The target is carcinoembryonic antigen-related cell adhesion molecule 21, from Myotis: MEFPAAPARRGLVPWLGLLLAGPASVPTLLASNTTVTENEDAVVMTCYTDEIFITWLFNATSLQLKERMKLSRNRRTLTINPVRREDAGNYQCKVSNPVSSTESAPVELYVKY

We start from this antibody Fv, with its heavy chain (HC) and light chain (LC) each numbered sequentially: VH: DVQLQESGPGLVKPSQSLSLTCSVTGYSITSLFEWNWIRQFPGNKLEWMGYIDDKGNTAYNPSLKNRVSITRDTSKNQFFLKLNSVTAEDTARYYCTRFRNGLNYWGQGTLVTVSA VL: DIVMTQSQKFMSTSVGDRVSITCKASQNVYINLAWYQQKPGQSPKLLIYSLNNRNTGVPDRFTGSGSGTDFTLTINNMKSEDLADYFCQQDLSDPLTFGAGTKLELK

Predicted starting complex, target first:
Amino acid sequence: MEFPAAPARRGLVPWLGLLLAGPASVPTLLASNTTVTENEDAVVMTCYTDEIFITWLFNATSLQLKERMKLSRNRRTLTINPVRREDAGNYQCKVSNPVSSTESAPVELYVKY
Amino acid sequence: DVQLQESGPGLVKPSQSLSLTCSVTGYSITSLFEWNWIRQFPGNKLEWMGYIDDKGNTAYNPSLKNRVSITRDTSKNQFFLKLNSVTAEDTARYYCTRFRNGLNYWGQGTLVTVSA
Amino acid sequence: DIVMTQSQKFMSTSVGDRVSITCKASQNVYINLAWYQQKPGQSPKLLIYSLNNRNTGVPDRFTGSGSGTDFTLTINNMKSEDLADYFCQQDLSDPLTFGAGTKLELK
């Protein structure tokens, strides 16, 4: 998106190619509950962002989706059902655009068992 | 153990409505995931028609020009396709599917022929 | 709509070969790419989801790769049971869209 050379540049797609990207805004990650019980509860985490390029981190590394996890198609919603003790830890969403990326504050999930 | 099964009339006359049922066993349609209708035309082209999700929200393919509606009966664990004003171009094999990470369960598909 | 293009409608192969089936998206779909196998008279079956994850029960001779707009399904050590149609599909945005398919045939 460029791209940034000049404001209002008409580029790759009539609407989208005209905008210069600024730095990505810090996303907000919220969980439906941060203290949950193993094998009994689910958790839903939502990444609030205007960016469309979203990845998820677990303990600062790329989240590996397990059979109990659903990531929505727009990648903004992670559902874990049911939670397991190994799911405990720090979750973040990371968002990016052509010029930058940024991460949410971590949300720590506590799993009672 | 999750199974999906399509049912409904195999022959529909032009200008009428096509109605299909997907019966789901082994998983509740209100628990998680999106419950989709996909059709496959002669020549193998696949087209996504729409879904109803675990909360009852729907989304539809704009190419169907508002002819499509998807509903459900949660007490029977079934969801339904209705396609209005059909023409011969709607002749296809219709599948119901579950989306999780990819369309991971499919019914057998049911052939619907639109003919006078 | 994101257009998924499989430029090879047919591919001839032999048992034991390594086969690469390609798919191109009209825009970046990141890792939102799946592959399906369909044998005559059967429903499509999910092989690969989220770019490179094998679905349950899929042999490890099937691998997915690529990035952005260019994707490949590779079958190592092709077996006769792998003769089928193969479809790529993006799930980044509605409507979900599929490639036209690649039919794998014996030489």
């Amino acid at each position: 998106m460029e791209f940034p050379a000049a404001p209002a540049r008409r580029g790759l797609v009539p609407w989208l190619g005209l905008l210069l990207a600024g730095p990505a805004s810090v996303p907000t990650l919220l969980a439906s509950n941060t203290t949950v019980t193993e094998n009994e509860d689910a958790v839903v985490m939502t990444c609030y962002t205007d960016e469309i390029f979203i990845t998820w981190l677990f303990n600062a590394t790329s989240l590996q989706l397990k059979e109990r996890m659903k990531l929505s198609r727009n990648r903004r919603t992670l559902t874990i059902n049911p939670v397991r003790r190994e799911d405990a830890g720090n979750y973040q969403c990371k968002v990016s655009n052509p010029v930058s990326s940024t991460e949410s504050a971590p949300v720590e999930l506590y799993v009672k068992y | 153990d999750v199974q999906l099964q399509e049912s409904g009339p195999g022959l529909v006359k032009p200008s009428q409505s096509l109605s299909l049922t997907c019966s789901v066993t082994g998983y509740s349609i209100t628990s998680l995931f999106e419950w989709n209708w996909i059709r496959q035309f002669p020549g193998n082209k696949l087209e996504w028609m729409g879904y109803i999700d675990d909360k009852g929200n729907t989304a539809y393919n704009p190419s169907l020009k508002n002819r499509v509606s998807i509903t459900r009966d949660t007490s029977k664990n079934q969801f339904f396709l209705k396609l209005n004003s059909v023409t011969a171009e709607d002749t296809a094999r219709y599948y119901c599917t579950r989306f999780r990470n990819g369309l991971n369960y499919w019914g057998q598909g049911t052939l619907v022929t639109v003919s006078a | 709509d994101i257009v998924m293009t499989q430029s090879q409608k047919f591919m001839s192969t032999s048992v034991g070969d390594r086969v690469s089936i390609t798919c191109k998206a009209s825009q970046n779909v990141y890792i939102n790419l799946a592959w399906y196998q369909q044998k005559p008279g059967q429903s499509p079956k999910l092989l690969i989801y989220s770019l490179n994850n094998r679905n349950t029960g899929v042999p490890d001779r099937f691998t997915g790769s690529g990035s952005g707009t260019d994707f490949t399904l590779t079958i190592n050590n092709m077996k006769s049971e792998d003769l089928a149609d193969y479809f790529c599909q993006q799930d980044l945005s509605d409507p979900l869209t599929f490639g036209a398919g690649t039919k794998l045939e014996l030489k």

Every complex we discuss is a computed model, and every outcome a prediction rather than a measurement.

## Mutant 1: LC position 96

We begin in CDR-L3 with LC Leu96Tyr, which is inferior by the score. Neither design docks convincingly, so contacts cannot tell us why. The starting design remains our baseline, the best so far, on which each mutant is built.

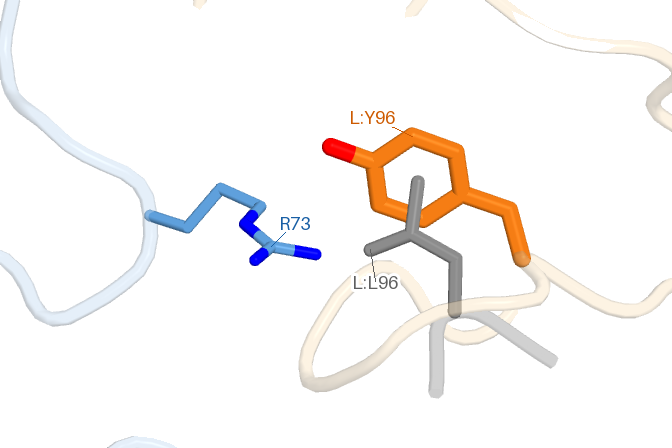
LC Leu96Tyr with target Arg73, showing the old side chain in gray, the new one in orange and the target in blue. Dashes in these pictures mark polar contacts in a single prediction; the text goes by what most predictions agree on, which may be fewer bonds.

## Mutant 2: HC position 33

HC Phe33Ile, in CDR-H1, is also inferior by the score. An aromatic ring gives way to a smaller, branched side chain, but we still have no reliable pose to interpret. Phenylalanine stays.

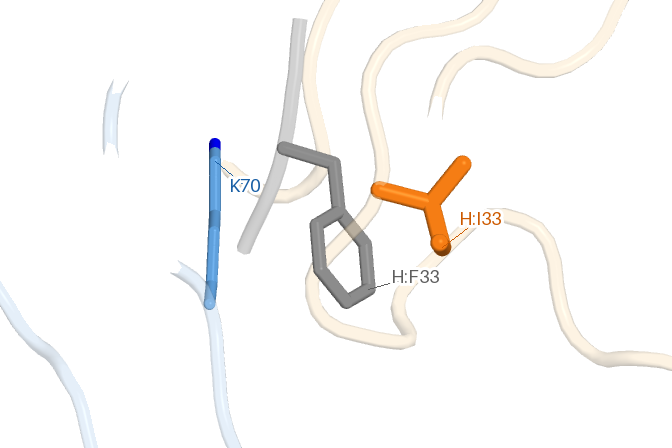
HC Phe33Ile with target Lys70.

## Mutant 3: HC position 31

Nearby, HC Ser31Thr is superior by the score and becomes the baseline. A credible pose appears, with the threonine's backbone hydrogen-bonded to target Asn81. Serine has the same backbone, so the added methyl group may act indirectly, perhaps by steadying the loop.

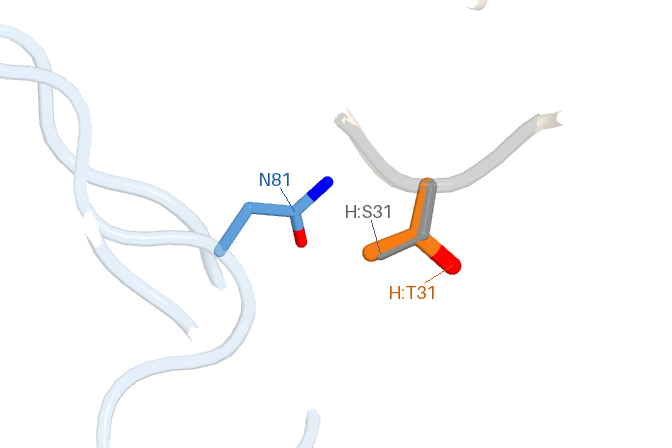
HC Ser31Thr with target Asn81, the old binder laid onto the new pose.

## Mutant 4: LC position 30

In CDR-L1, LC Tyr30Met is about level by the score, and we keep tyrosine. Both side chains rest against target Ile52, suggesting that either can supply the nonpolar surface. LC Asn32 gains a hydrogen bond to target Arg75, without evident benefit.

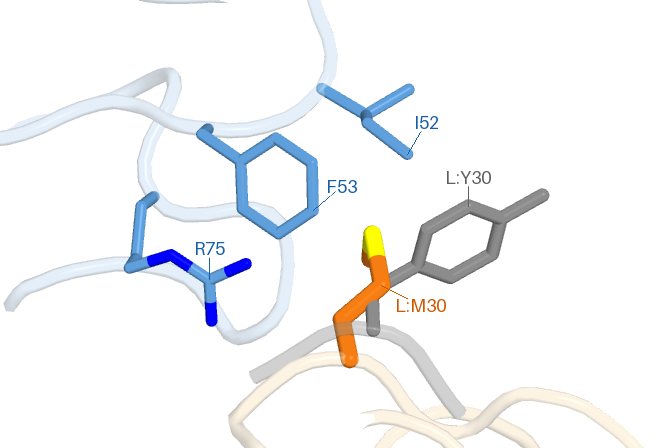
LC Tyr30Met with target Ile52, Phe53 and Arg75.

## Mutant 5: LC position 50

By the score, LC Ser50Arg in CDR-L2 is inferior, so serine stays. Serine only grazes target Arg75. Arginine, in a different pose, forms a salt bridge with target Asp50, hydrogen-bonds to the backbone of target Thr49 and lies against target Asn74 and Arg76. Repulsion between the two arginines, or the repositioning itself, may outweigh these new contacts.

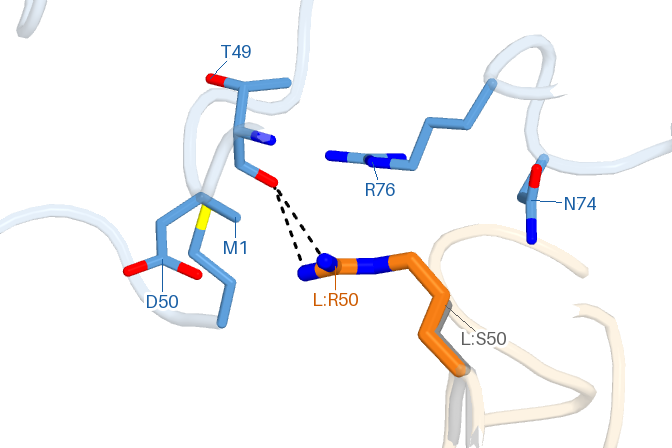
LC Ser50Arg with target Thr49, Asp50, Asn74 and Arg76, the old binder laid onto the new pose.

## Mutant 6: HC position 101

Moving to CDR-H3, we find HC Asn101Gln superior by the score and carry it forward. Asparagine just brushes target Leu65, while glutamine also reaches target Leu71 and Arg75. Its extra methylene may improve the fit, although all these contacts are light.

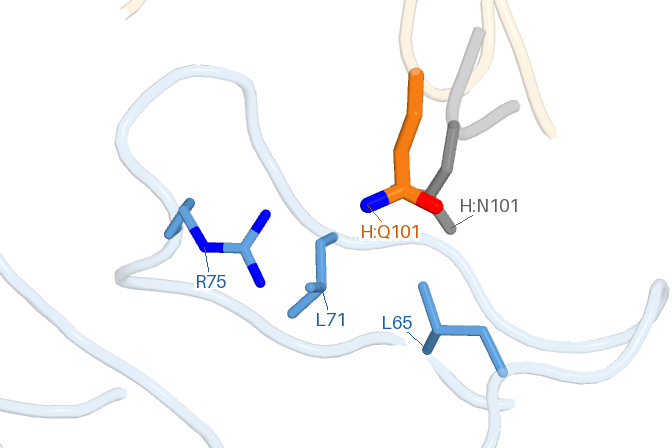
HC Asn101Gln with target Leu65, Leu71 and Arg75.

## Mutant 7: LC position 52

LC Asn52Arg, in CDR-L2, is inferior by the score and is dropped. The pose changes, yet neither residue keeps a consistent contact with the target, so the cause is unclear.

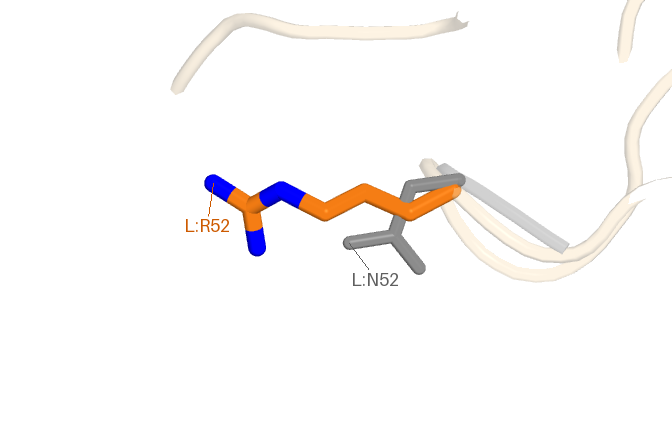
LC Asn52Arg, the old binder laid onto the new pose, with no target residue near enough to draw.

## Mutant 8: HC position 32

Back in CDR-H1, HC Leu32Asn is far inferior by the score. Leucine nestles against target Arg68, Met69, Lys70, Thr79 and Asn81, whereas asparagine leaves no convincing pose. Even charged residues such as arginine and lysine have hydrocarbon stems, and leucine's shape and nonpolar surface probably suit this patch. We retain it.

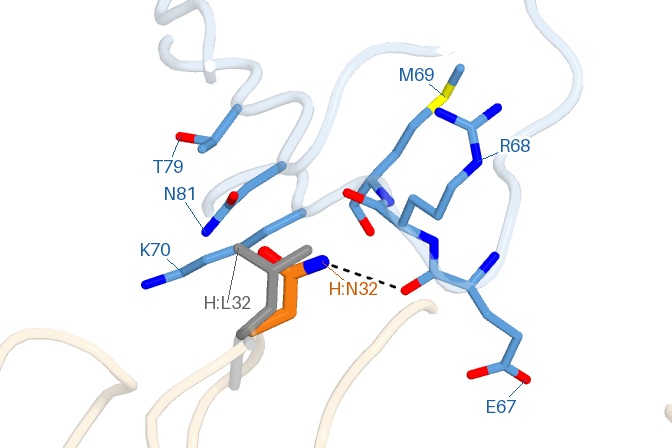
HC Leu32Asn with target Arg68, Met69, Lys70, Thr79 and Asn81.

## Mutant 9: HC position 99

HC Phe99Leu, in CDR-H3, is superior by the score and joins the baseline. Phenylalanine leans on target Arg73, while leucine has no lasting target contact, and the pose shifts. HC Glu34 switches its salt bridge from target Arg73 to Lys70. HC Leu32 gains a backbone hydrogen bond to that lysine but loses contact with target Asn81. HC Phe33 now meets target Glu67, and HC Arg100 gives up its hydrogen bond to the backbone of target Leu65. The benefit probably comes from how the smaller residue lets the others settle.

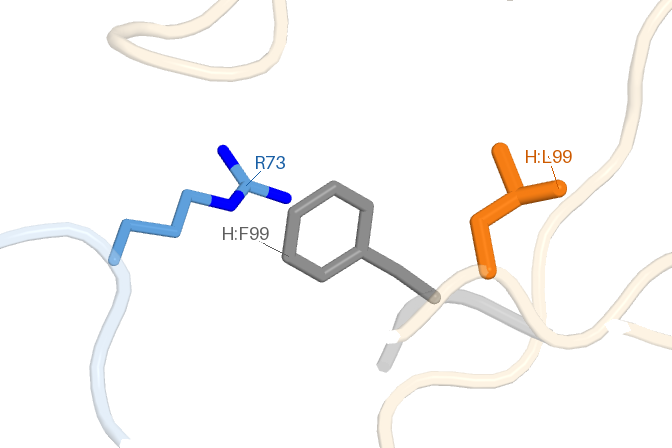
HC Phe99Leu with target Arg73.

## Mutant 10: HC position 100

Next door, HC Arg100Asn is comparable by the score, so the baseline stands. Arginine presses against target Lys70, close to the positive charges of both that lysine and target Arg73. Asparagine removes this repulsion and hydrogen-bonds to the backbone of target Leu71.

Elsewhere, HC Leu32 gains contact with target Asn81, HC Phe33 meets target Met69, and HC Glu34 bridges to target Arg73. However, the hydrogen bonds from HC Leu32 to target Lys70 and from HC Gln101 to the target Leu71 backbone disappear. Gains and losses seem to cancel.

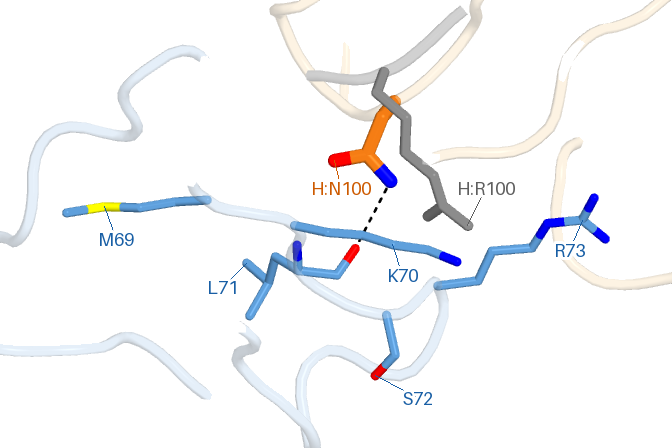
HC Arg100Asn with target Lys70, Leu71 and Arg73.

## Mutant 11: HC position 33

Adding a hydroxyl with HC Phe33Tyr proves inferior by the score. Tyrosine preserves phenylalanine's contacts with target Glu67 and Lys70, adds target Met69, and hydrogen-bonds to the target backbone at Lys66, Glu67 and Met69. But HC Leu32 loses its backbone bond to target Lys70. Since isoleucine also falls short, albeit on an earlier baseline, the plain ring may fit best, and it stays.

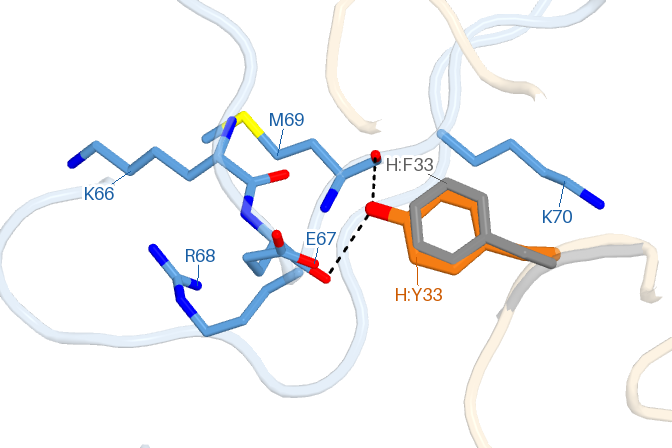
HC Phe33Tyr with target Lys66, Glu67, Met69 and Lys70.

## Mutant 12: LC position 92

LC Leu92Tyr, in CDR-L3, roughly ties by the score and is not adopted. Leucine only skims target Arg73 and tyrosine makes no persistent contact, so this position appears peripheral.

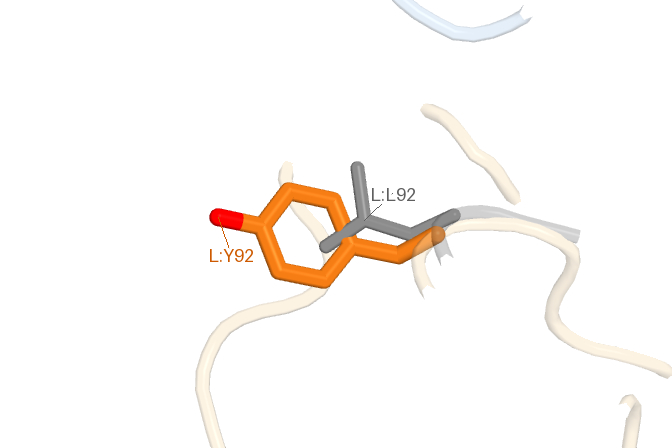
LC Leu92Tyr, with no target residue near enough to draw.

## Mutant 13: HC position 32

With HC Leu32Gly, the design is far inferior by the score, and leucine stays. In place of its packing against target Arg68, Met69, Lys70 and Thr79, we get no dependable pose. Glycine presumably leaves that patch unfilled and may loosen the loop.

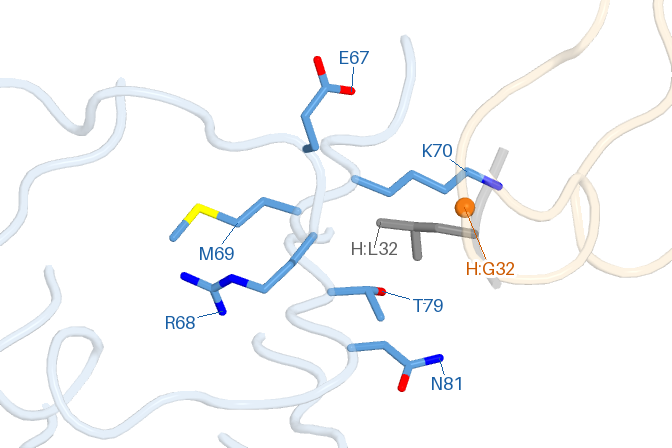
HC Leu32Gly with target Arg68, Met69, Lys70 and Thr79.

## Mutant 14: HC position 103

By the score, HC Leu103Ile in CDR-H3 is on a par with the baseline, which we keep. Leucine's contact with target Glu67 vanishes and the pose shifts. HC Phe33 also leaves that glutamate, HC Glu34 returns from target Lys70 to Arg73, and HC Leu32 trades its bond to target Lys70 for contact with Asn81. HC Arg100 regains the target Leu65 backbone. These replacements apparently compensate.

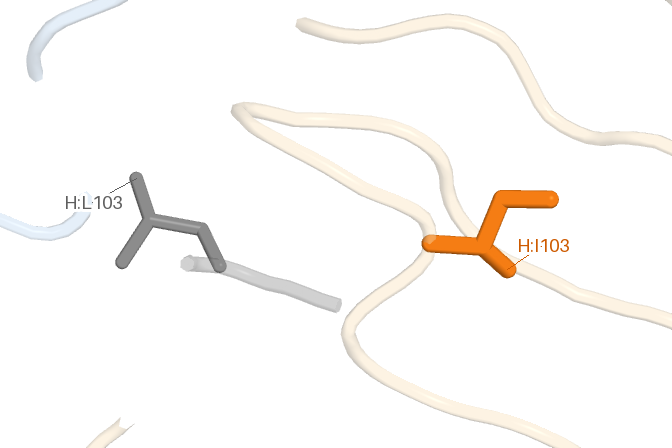
HC Leu103Ile, the old binder laid onto the new pose, with no target residue near enough to draw.

## Mutant 15: LC position 31

LC Ile31Asp, in CDR-L1, comes out inferior by the score and is set aside. Isoleucine sits against target Phe53 and Arg75. Aspartate instead forms a salt bridge with that arginine, which also gains a hydrogen bond with LC Ser50. Meanwhile, HC Tyr105 loses its packing against target Glu67, and LC Asn32 its bond to the target Arg73 backbone. Charge pairing seems a poor substitute for nonpolar contact here.

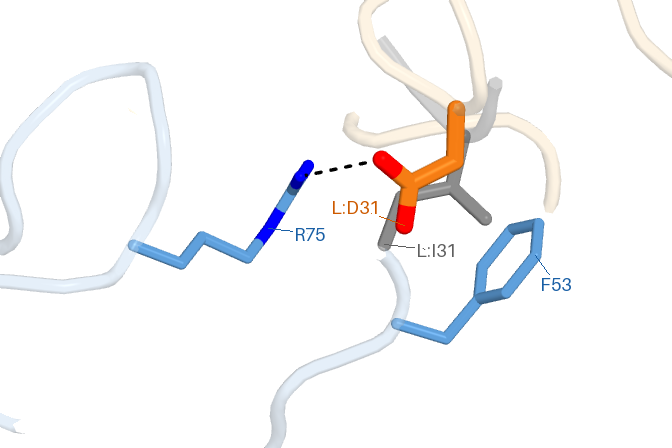
LC Ile31Asp with target Phe53 and Arg75.

## Mutant 16: HC position 105

At the end of CDR-H3, HC Tyr105Ile is inferior by the score. Tyrosine both lies against target Glu67 and hydrogen-bonds to it, while isoleucine holds no contact. HC Leu32 also exchanges its bond to target Lys70 for contact with Asn81. Tyrosine's reach and hydroxyl probably matter, and we keep it.

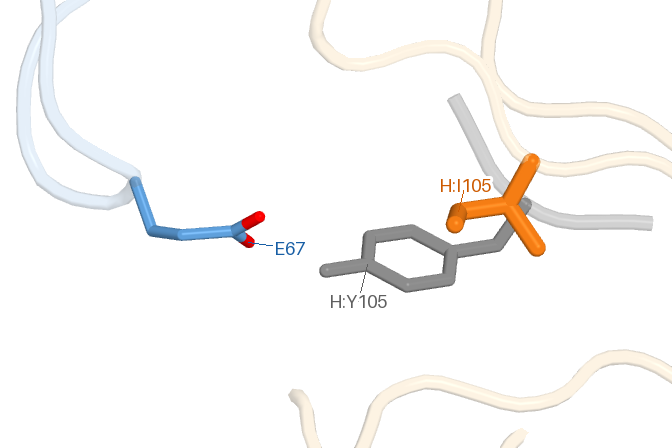
HC Tyr105Ile with target Glu67.

## Mutant 17: HC position 32

HC Leu32Phe is far inferior by the score, leaving the baseline unchanged. Leucine's fit against target Arg68, Met69, Lys70 and Thr79 again gives way to an uncertain pose. Alongside asparagine and glycine, this suggests that the site needs leucine's size and shape as well as its hydrophobicity.

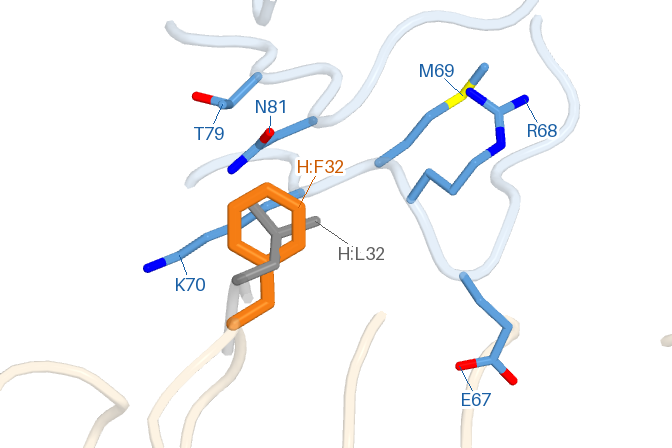
HC Leu32Phe with target Arg68, Met69, Lys70 and Thr79.

## Mutant 18: LC position 32

In CDR-L1, LC Asn32Glu is far inferior by the score and is discarded. Asparagine hydrogen-bonds to the backbone of target Arg73, but with glutamate no trustworthy pose emerges. Being longer and unable to donate a side-chain hydrogen bond, glutamate may be a poor partner for that backbone, despite the positive charges nearby.

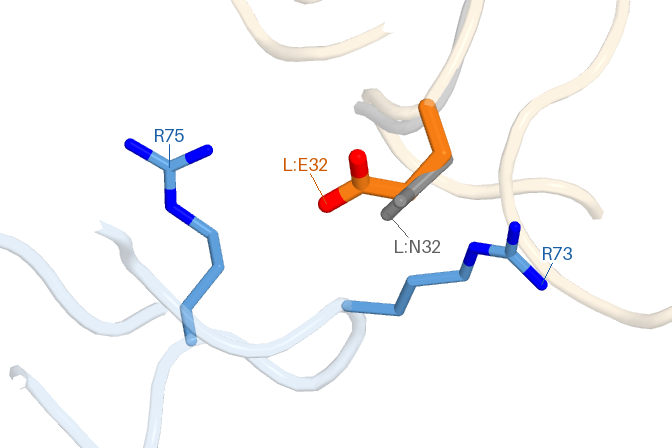
LC Asn32Glu with target Arg73 and Arg75.

## What the predictions favor

The best design carries HC Ser31Thr + HC Phe99Leu + HC Asn101Gln. It is far superior to the start by the score, with moderate confidence in its modelled interface.

Here is its sequence: VH: DVQLQESGPGLVKPSQSLSLTCSVTGYSITTLFEWNWIRQFPGNKLEWMGYIDDKGNTAYNPSLKNRVSITRDTSKNQFFLKLNSVTAEDTARYYCTRLRQGLNYWGQGTLVTVSA VL: DIVMTQSQKFMSTSVGDRVSITCKASQNVYINLAWYQQKPGQSPKLLIYSLNNRNTGVPDRFTGSGSGTDFTLTINNMKSEDLADYFCQQDLSDPLTFGAGTKLELK

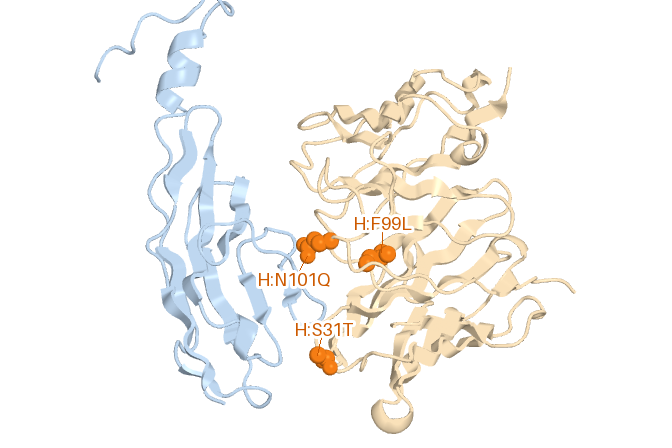
The whole final complex, with the target pale blue, the binder pale orange and side chains that differ from the start as orange spheres.

The predictions favor a binder that grips the target from Glu67 to Arg75. The clearest preferences are HC Leu32, fitted against target Arg68, Met69, Lys70 and Thr79, and the neutral amide of LC Asn32 at the target Arg73 backbone. They also favor aromatic HC Phe33 and Tyr105 around target Glu67, nonpolar LC Ile31 against target Phe53, and tyrosine or methionine at LC position 30 beside target Ile52. Threonine at HC position 31, the smaller leucine at 99 and a glutamine at 101 reaching the target Leu71 backbone appear to refine the fit.

Modelled salt bridges join HC Glu34 to target Lys70, HC Arg98 to target Glu67 and LC Asp94 to target Arg73, though no mutant tests them directly.

The predictions argue against replacing HC Leu32, placing acids at LC positions 31 or 32, or adding arginine at LC positions 50 or 52. On this target, they favor preserving a close fit over adding polar contacts that disturb it.